# Reshaping a nanobody's interface with the repressor YvoA

The target was YvoA, an HTH-type transcriptional repressor from Eubacteriales, and the binder was a nanobody.

Target sequence: MRAVQFFASIPIYLQVMGDMKRDMAAGALPAGGRVDSVRALAARYGINLNTMQRACAELEREGLLVTRRGIGSFVTEDRERLEALREEMARGLAQAYLEGMAGLGFGRAEAEARLKREGEE

Starting nanobody: EVQLLESGGGEVQPGGSLRLSCAASGFTISGYLMSWYRQAPGKQREWVSHITKDGTIDYAESVKGRFTISRDNAKNTLYLQMSSLRAEDTAVYYCARFNIFFPPIFAVWGQGTLVTVKP

Predicted starting complex, target first:
């Protein structure tokens, strides 16, 4: 069971969605792959069933999960949707980095140079 | 130069109404999870409401039916309409931009606007 720390100031169902999206984007939950039941996921995350159900319903509304009644839940087979998710996450990280560095007084060129130094370690 | 600037706070009697505004600059609010939080004196900051990128809205149980979140994408502004205000709603209200994929240290916060509901 992966340990997930929840932040008290953010609704839990959003944090669970974020965690599952990271797994989908990284391929740990592959396209078309089976996802555990809502009950099993709730147990693994240590959250109540209603919260887990809310998270799964929202993922389905976003086109990332497909529930086949009587069979189970699956990650979408829509690889374009999954790649768009991965790109959205990558863009978000890059933007957060640049915004954080700007807040410390670093320009874009210095922020880029620091990334190159980190990659060389 | 990403900024959030809240306004519309003030003093009001119990049962009164206020509308808070959060003007965003340096980014387009329709692309993000936008939230309202509040912090009463001596207490931890608590979630009030949010609107997701996809338009899903939710509220803390303590404000359901009394508060309404909305956004105006043309004005790049988030709103919180507060009605039936109570003494326990007294707090500094903050606008926040979140990215749920990553820790809250990447959140953007406004400076806050004070709402005081007289006893």
């Amino acid at each position: 069971m992966r340990a997930v720390q929840f932040f008290a100031s953010i609704p839990i169902y959003l944090q669970v969605m974020g965690d599952m999206k990271r797994d989908m984007a990284a391929g740990a939950l592959p396209a078309g792959g089976r996802v555990d039941s809502v009950r099993a996921l709730a147990a693994r995350y240590g959250i109540n069933l209603n919260t887990m159900q809310r998270a799964c319903a929202e993922l389905e509304r976003e086109g990332l999960l497909v529930t086949r009644r009587g069979i189970g839940s699956f990650v979408t087979e829509d690889r374009e949707r999954l790649e768009a998710l991965r790109e959205e996450m990558a863009r978000g990280l890059a933007q957060a980095y640049l915004e954080g560095m700007a807040g410390l007084g670093f320009g874009r060129a210095e922020a880029e140079a620091r990334l190159k130094r980190e990659g060389e370690e | 130069e990403v900024q959030l600037l809240e306004s519309g706070g003030g003093e009001v009697q119990p049962g009164g109404s206020l509308r808070l505004s959060c003007a965003a600059s340096g980014f387009t609010i329709s692309g993000y999870l936008m939230s309202w939080y509040r912090q009463a004196p001596g207490k931890q900051r608590e979630w009030v409401s949010h609107i997701t990128k996809d338009g899903t809205i939710d509220y803390a149980e303590s404000v359901k039916g009394r508060f309404t979140i909305s956004r105006d994408n043309a004005k790049n502004t988030l709103y919180l309409q507060m009605s039936s205000l109570r003494a326990e709603d007294t707090a500094v209200y903050y606008c926040a931009r979140f990215n749920i994929f990553f820790p809250p240290i990447f959140a953007v916060w406004g400076q806050g606007t004070l709402v005081t509901v007289k006893p």

All structures and outcomes here were computed rather than measured, with each effect judged by comparing predicted interfaces. Residues are numbered sequentially along each chain, without an antibody numbering scheme.

In the starting design, CDR3 made most of the nonpolar contacts. Its F98, P103 and P104 covered a target loop at F7 and I10, while its I100, F101, F102 and F106 lay against target helices. Binder Y37, W47 and H50 met target S9, P11 and Y13, respectively. Salt bridges joined binder K53, D58 and R97 to target E88, R54 and E99, and binder D54 sat near target E62.

Each candidate was built on the best design so far, called the reference, and compared with it.

## 1. P103I + P104D

P103I + P104D was predicted to stabilize the complex and became the reference. Binder I103 kept the proline's contact with target F7 and also reached I10 and Q15. Binder D104 stayed on F7 but gave up I10. Isoleucine may have covered this largely nonpolar patch better, though neither substitution was tested alone.

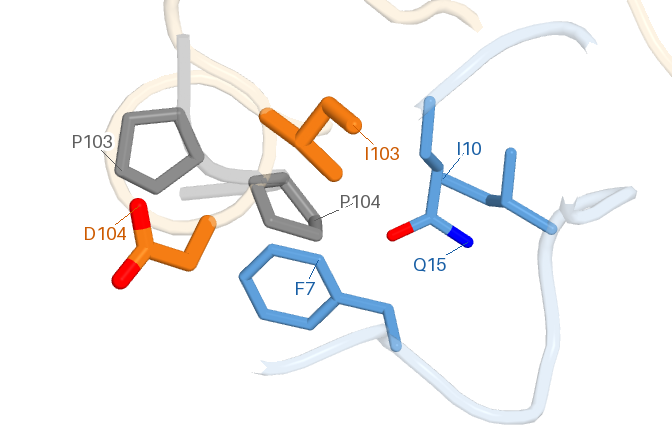
P103I + P104D beside target F7, I10 and Q15, with old side chains in gray, new ones in orange and target residues in blue. Throughout, dashed lines are the polar contacts of just the one model drawn; the description keeps to bonds found in a majority of the models.

## 2. D104G + F106L

D104G + F106L left predicted affinity about the same, so the reference stood. Without a side chain, binder G104 only grazed target F7. Binder L106 kept target A96 and added Q95, while binder F102 picked up target G92. These gains and losses may have cancelled out, or simply mattered little.

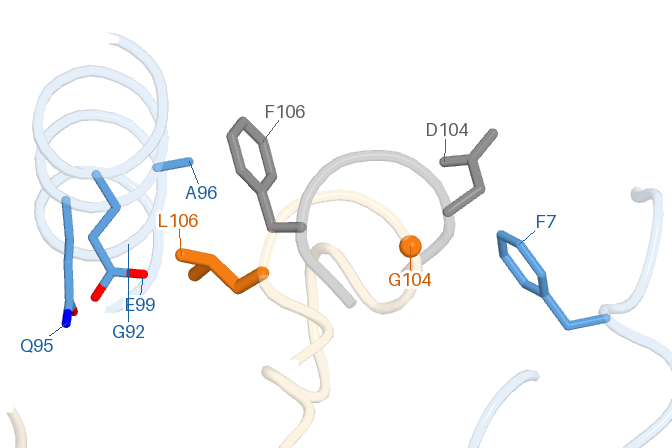
D104G + F106L with target F7, G92, Q95, A96 and E99.

## 3. R97Y + I103V

Predicted affinity decreased sharply with R97Y + I103V, and the pair was dropped. In the reference, binder R97 formed a salt bridge with target E99, and I103 touched target F7, I10 and Q15. The candidate could not be placed reliably, leaving its contacts unknown. Losing the charge, shortening the isoleucine or both could have been responsible.

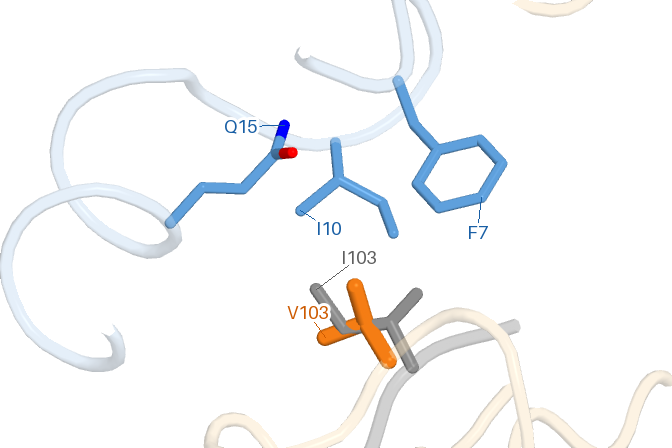
I103V with target F7, I10 and Q15.

## 4. D54R + I105L

The calculation favored D54R + I105L, and both substitutions were carried forward. Binder D54 had put a negative charge beside target E62. Arginine formed a salt bridge there, although it also approached the target's positive K21 and R81. Binder L105 settled against target A96, whereas I105 had made no lasting contact. Either change could have supplied the gain.

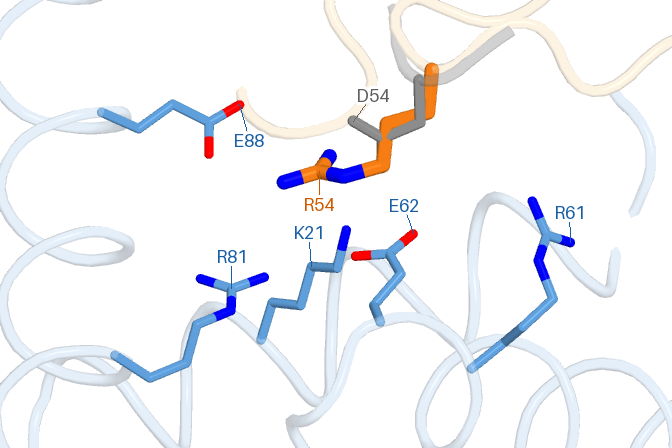
D54R among target K21, R61, E62, R81 and E88.

## 5. T56V + F102T

The T56V + F102T candidate was predicted to bind more weakly and was set aside. Binder position 56 only brushed target Y13, R54 and E58 with either residue. Binder F102 had rested on target M89 and L93, but threonine reached only L93, and binder F106 lost target G92. Poorer coverage of this hydrophobic helix surface was a plausible cause.

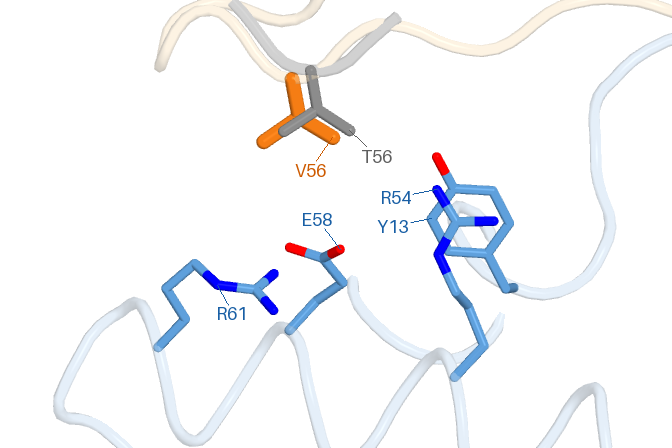
T56V with target Y13, R54, E58 and R61.

## 6. D58E + I100V

D58E + I100V was predicted to destabilize the complex, leaving the reference unchanged. Binder E58 preserved the salt bridge to target R54 and added packing against it and Y13. Binder I100 had fitted against target L14, Q15 and G18, while the shorter valine merely skimmed L14, G18 and R22. That looser fit seemed the likelier cost, though it was not isolated.

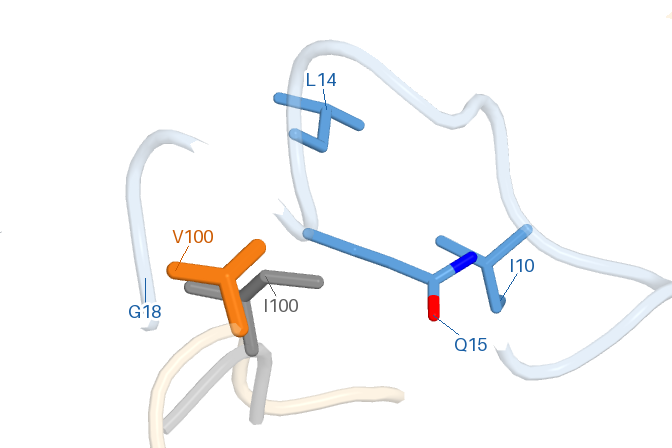
I100V near target I10, L14, Q15 and G18.

## 7. F106A

With F106A, predicted affinity increased, and this candidate became the reference. The binder's phenylalanine had lain against target G92 and A96, whereas alanine made no consistent contact. Elsewhere, binder K53 gained packing against target E88. Removing the ring may have let the binder settle differently, but the contacts gave no clear explanation.

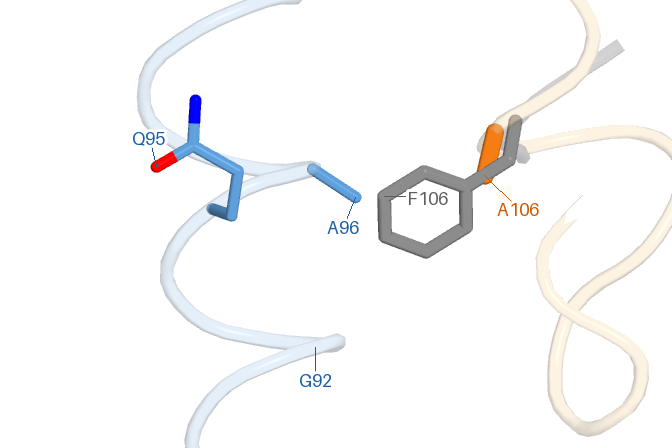
F106A with target G92, Q95 and A96.

## 8. H50F + F101W

H50F + F101W was disfavored by the calculation and was not kept. Binder F50 still touched target P11, Y13 and L14, but lacked histidine's hydrogen bond to Y13. Binder W101 retained all of F101's partners. The missing hydrogen bond may have mattered, although a cost from the bulkier tryptophan could not be excluded.

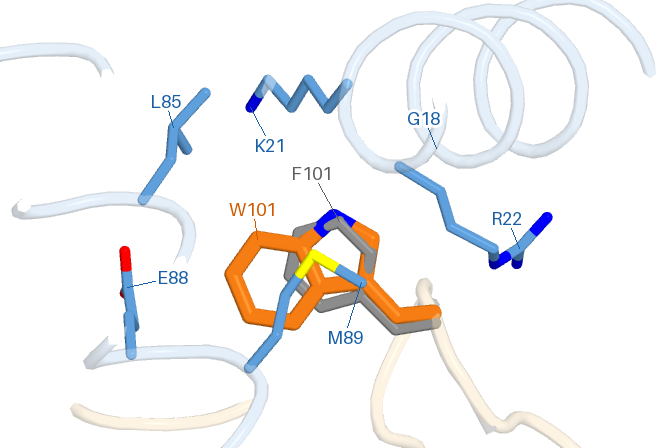
F101W among target G18, K21, R22, L85, E88 and M89.

## 9. K53F + R54Y

K53F + R54Y made little difference to predicted affinity, and the reference stayed. Binder F53 touched target E88 without lysine's salt bridge, and no longer put a positive charge near target R91. Binder Y54 remained against target E62 and added hydrogen bonds to R81 and E88. The binder apparently could do without these positive charges.

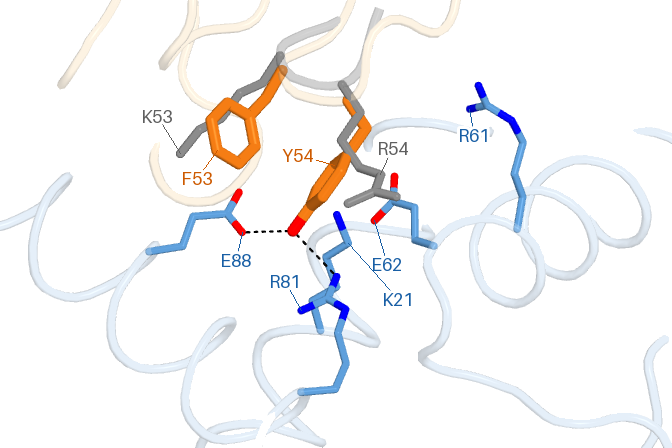
K53F + R54Y with target K21, R61, E62, R81 and E88.

## 10. D58S + F98I

For D58S + F98I, predicted affinity decreased, so neither substitution was retained. Binder S58 traded the salt bridge with target R54 for hydrogen bonds to that residue and Y13. Binder I98 still met target I10, while binder K53 lost its packing against target E88. Neutral serine may have been a poorer partner for arginine, or isoleucine a poor replacement for the ring.

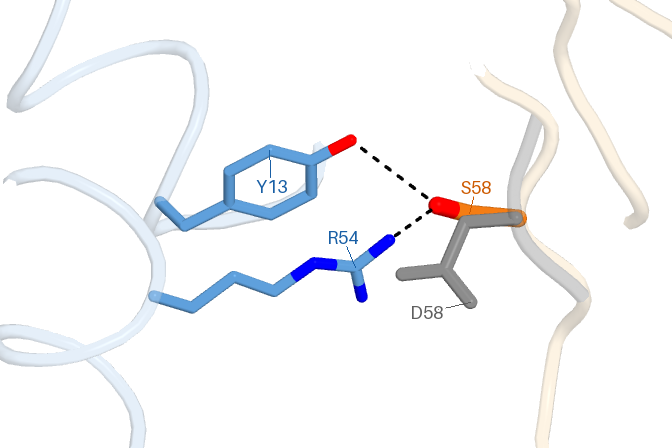
D58S beside target Y13 and R54.

## 11. K53A

The K53A candidate was predicted to bind more tightly and took over as the reference. The binder's lysine had formed a salt bridge with target E88 while sitting near the target's positive R91. Alanine hardly reached E88, and binder F101 lost target G18. Perhaps the bridge had not repaid the cost of confining a long, charged side chain near R91.

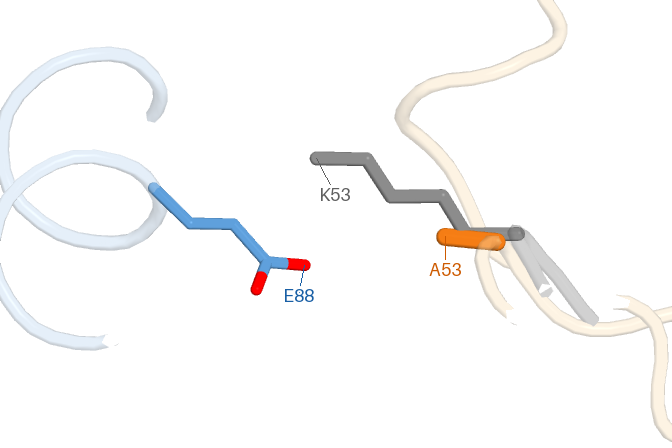
K53A beside target E88.

## 12. R97K

R97K was predicted to destabilize the complex greatly and was rejected. Lysine kept the salt bridge to target E99, while binder A106 gained target A96 and binder I100 lost target Q15. These modest shifts did not explain so large an effect. Arginine's broad, flat charged group may have offered a geometry, or support for CDR3, that lysine could not match.

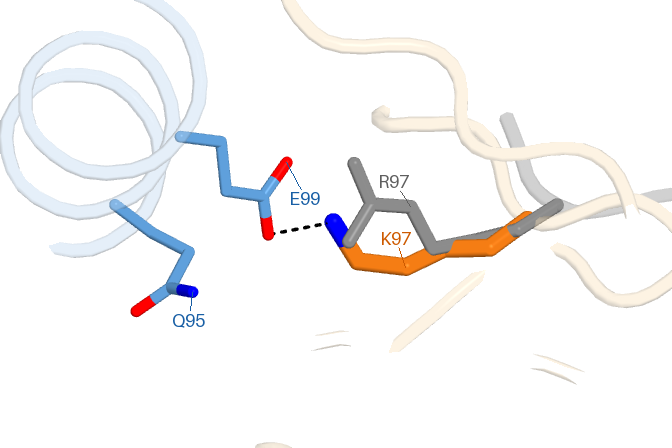
R97K with target Q95 and E99.

## 13. F98M

The calculation strongly disfavored F98M, and the reference held. Methionine still touched target I10, but other contacts moved. Binder T52 lost target L14, binder T56 lost its hydrogen bond to target E58, and binder I100 exchanged target Q15 for G18. This spread suggested that the rigid ring helped position the wider interface.

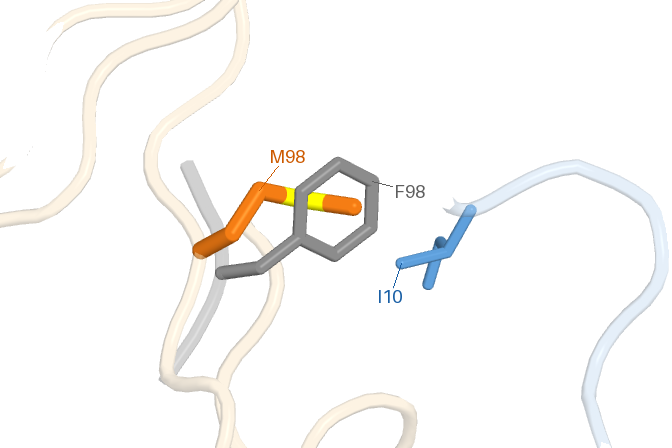
F98M beside target I10.

## 14. F101G

F101G decreased predicted affinity and was discarded. The binder's backbone hydrogen bond to target R22 survived, but the ring's packing against target K21, L85, E88 and M89 disappeared. Binder T52 and I100 also lost target L14 and Q15, respectively. Glycine probably left this surface uncovered and may have loosened the loop.

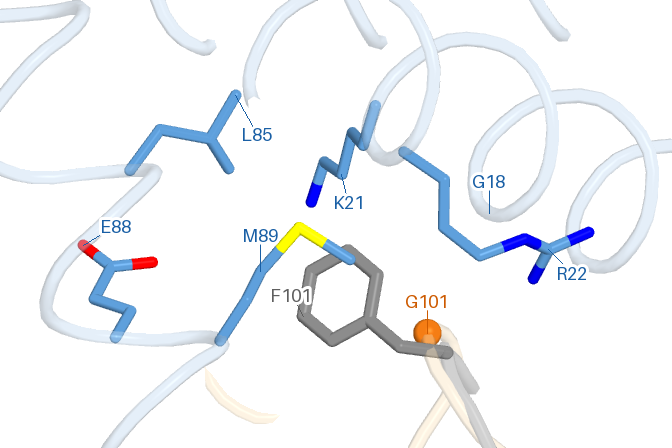
F101G among target G18, K21, R22, L85, E88 and M89.

## 15. A53P + R54E

A53P + R54E was roughly neutral in the calculation and was not adopted. Binder P53 made no steady contact, where alanine had grazed target E88. Binder E54 still touched target E62, despite the like charges of E62 and E88. Binder F102 gained target R22, while binder T52 and I100 lost packing. Tolerance of an acid here argued against charge alone explaining the gain from D54R + I105L.

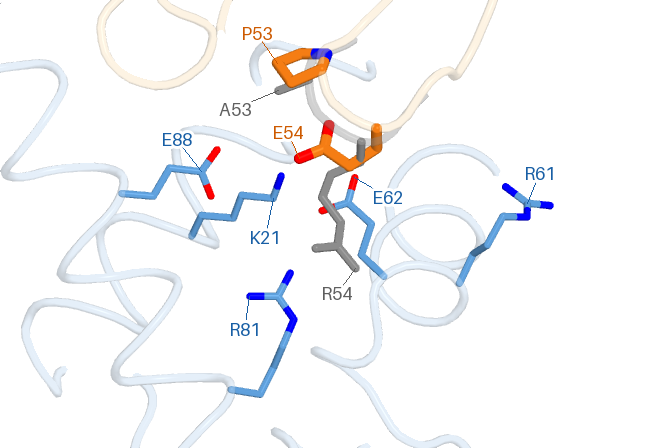
A53P + R54E with target K21, R61, E62, R81 and E88.

## 16. L33P + R97G

With L33P + R97G, the nanobody was predicted to bind far more weakly, and the reference remained. Binder L33 had rested on target L14, and R97 had paired with target E99. No dependable pose emerged for the candidate. Proline and glycine could each have disturbed the backbone as well as removing those interactions.

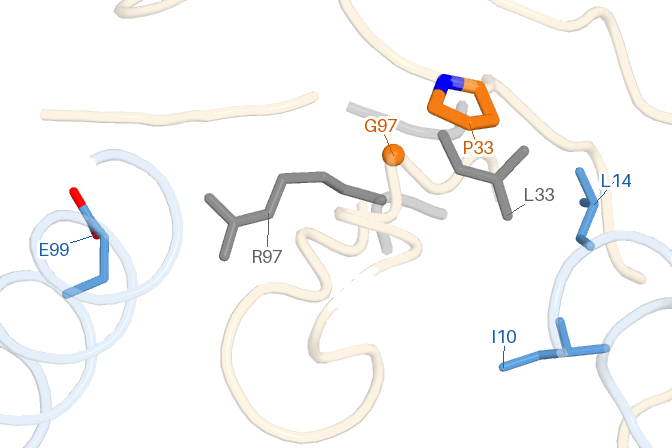
L33P + R97G with target I10, L14 and E99.

## The final design

Candidate 11 was the best overall, carrying K53A + D54R + P103I + P104D + I105L + F106A. It was predicted to bind far more tightly than the starting design, with moderate confidence in the modelled interface.

Final nanobody: EVQLLESGGGEVQPGGSLRLSCAASGFTISGYLMSWYRQAPGKQREWVSHITARGTIDYAESVKGRFTISRDNAKNTLYLQMSSLRAEDTAVYYCARFNIFFIDLAAVWGQGTLVTVKP

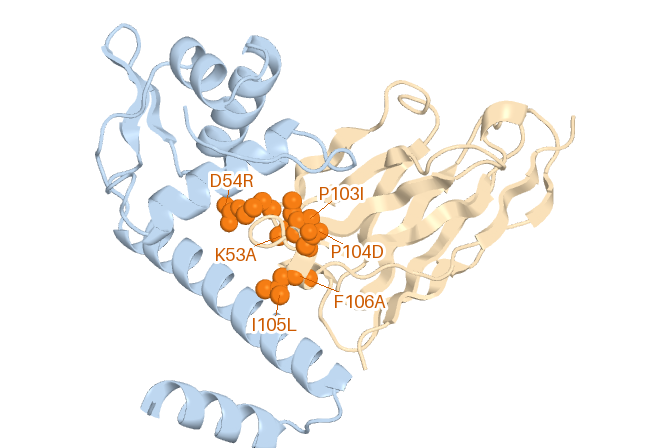
The whole final complex, with the target in pale blue, the binder in pale orange and side chains that differ from the start as orange spheres.

## What this target wants from a binder

The predictions favored arginine at binder position 97, facing target E99, and phenylalanine at 98, against target I10. Even lysine and methionine, respectively, were strongly disfavored despite keeping those contacts. Binder F101 was also preferred to glycine for covering target K21, L85, E88 and M89.

Evidence from paired substitutions was less certain. It pointed to substantial hydrophobic side chains along CDR3: I100 on target L14 and Q15, F102 on M89 and L93, I103 on F7 and I10, and L105 on A96. It also supported a hydrogen-bonding histidine at binder 50 for target Y13, and aspartate at binder 58 for target R54.

At binder positions 53 and 106, the predictions favored alanine over the original long or bulky residues, while position 54 accepted varied chemistry. Overall, they favored keeping those alanines and preserving the hydrophobic middle of CDR3, and argued against shrinking its side chains or replacing binder R97 or F98.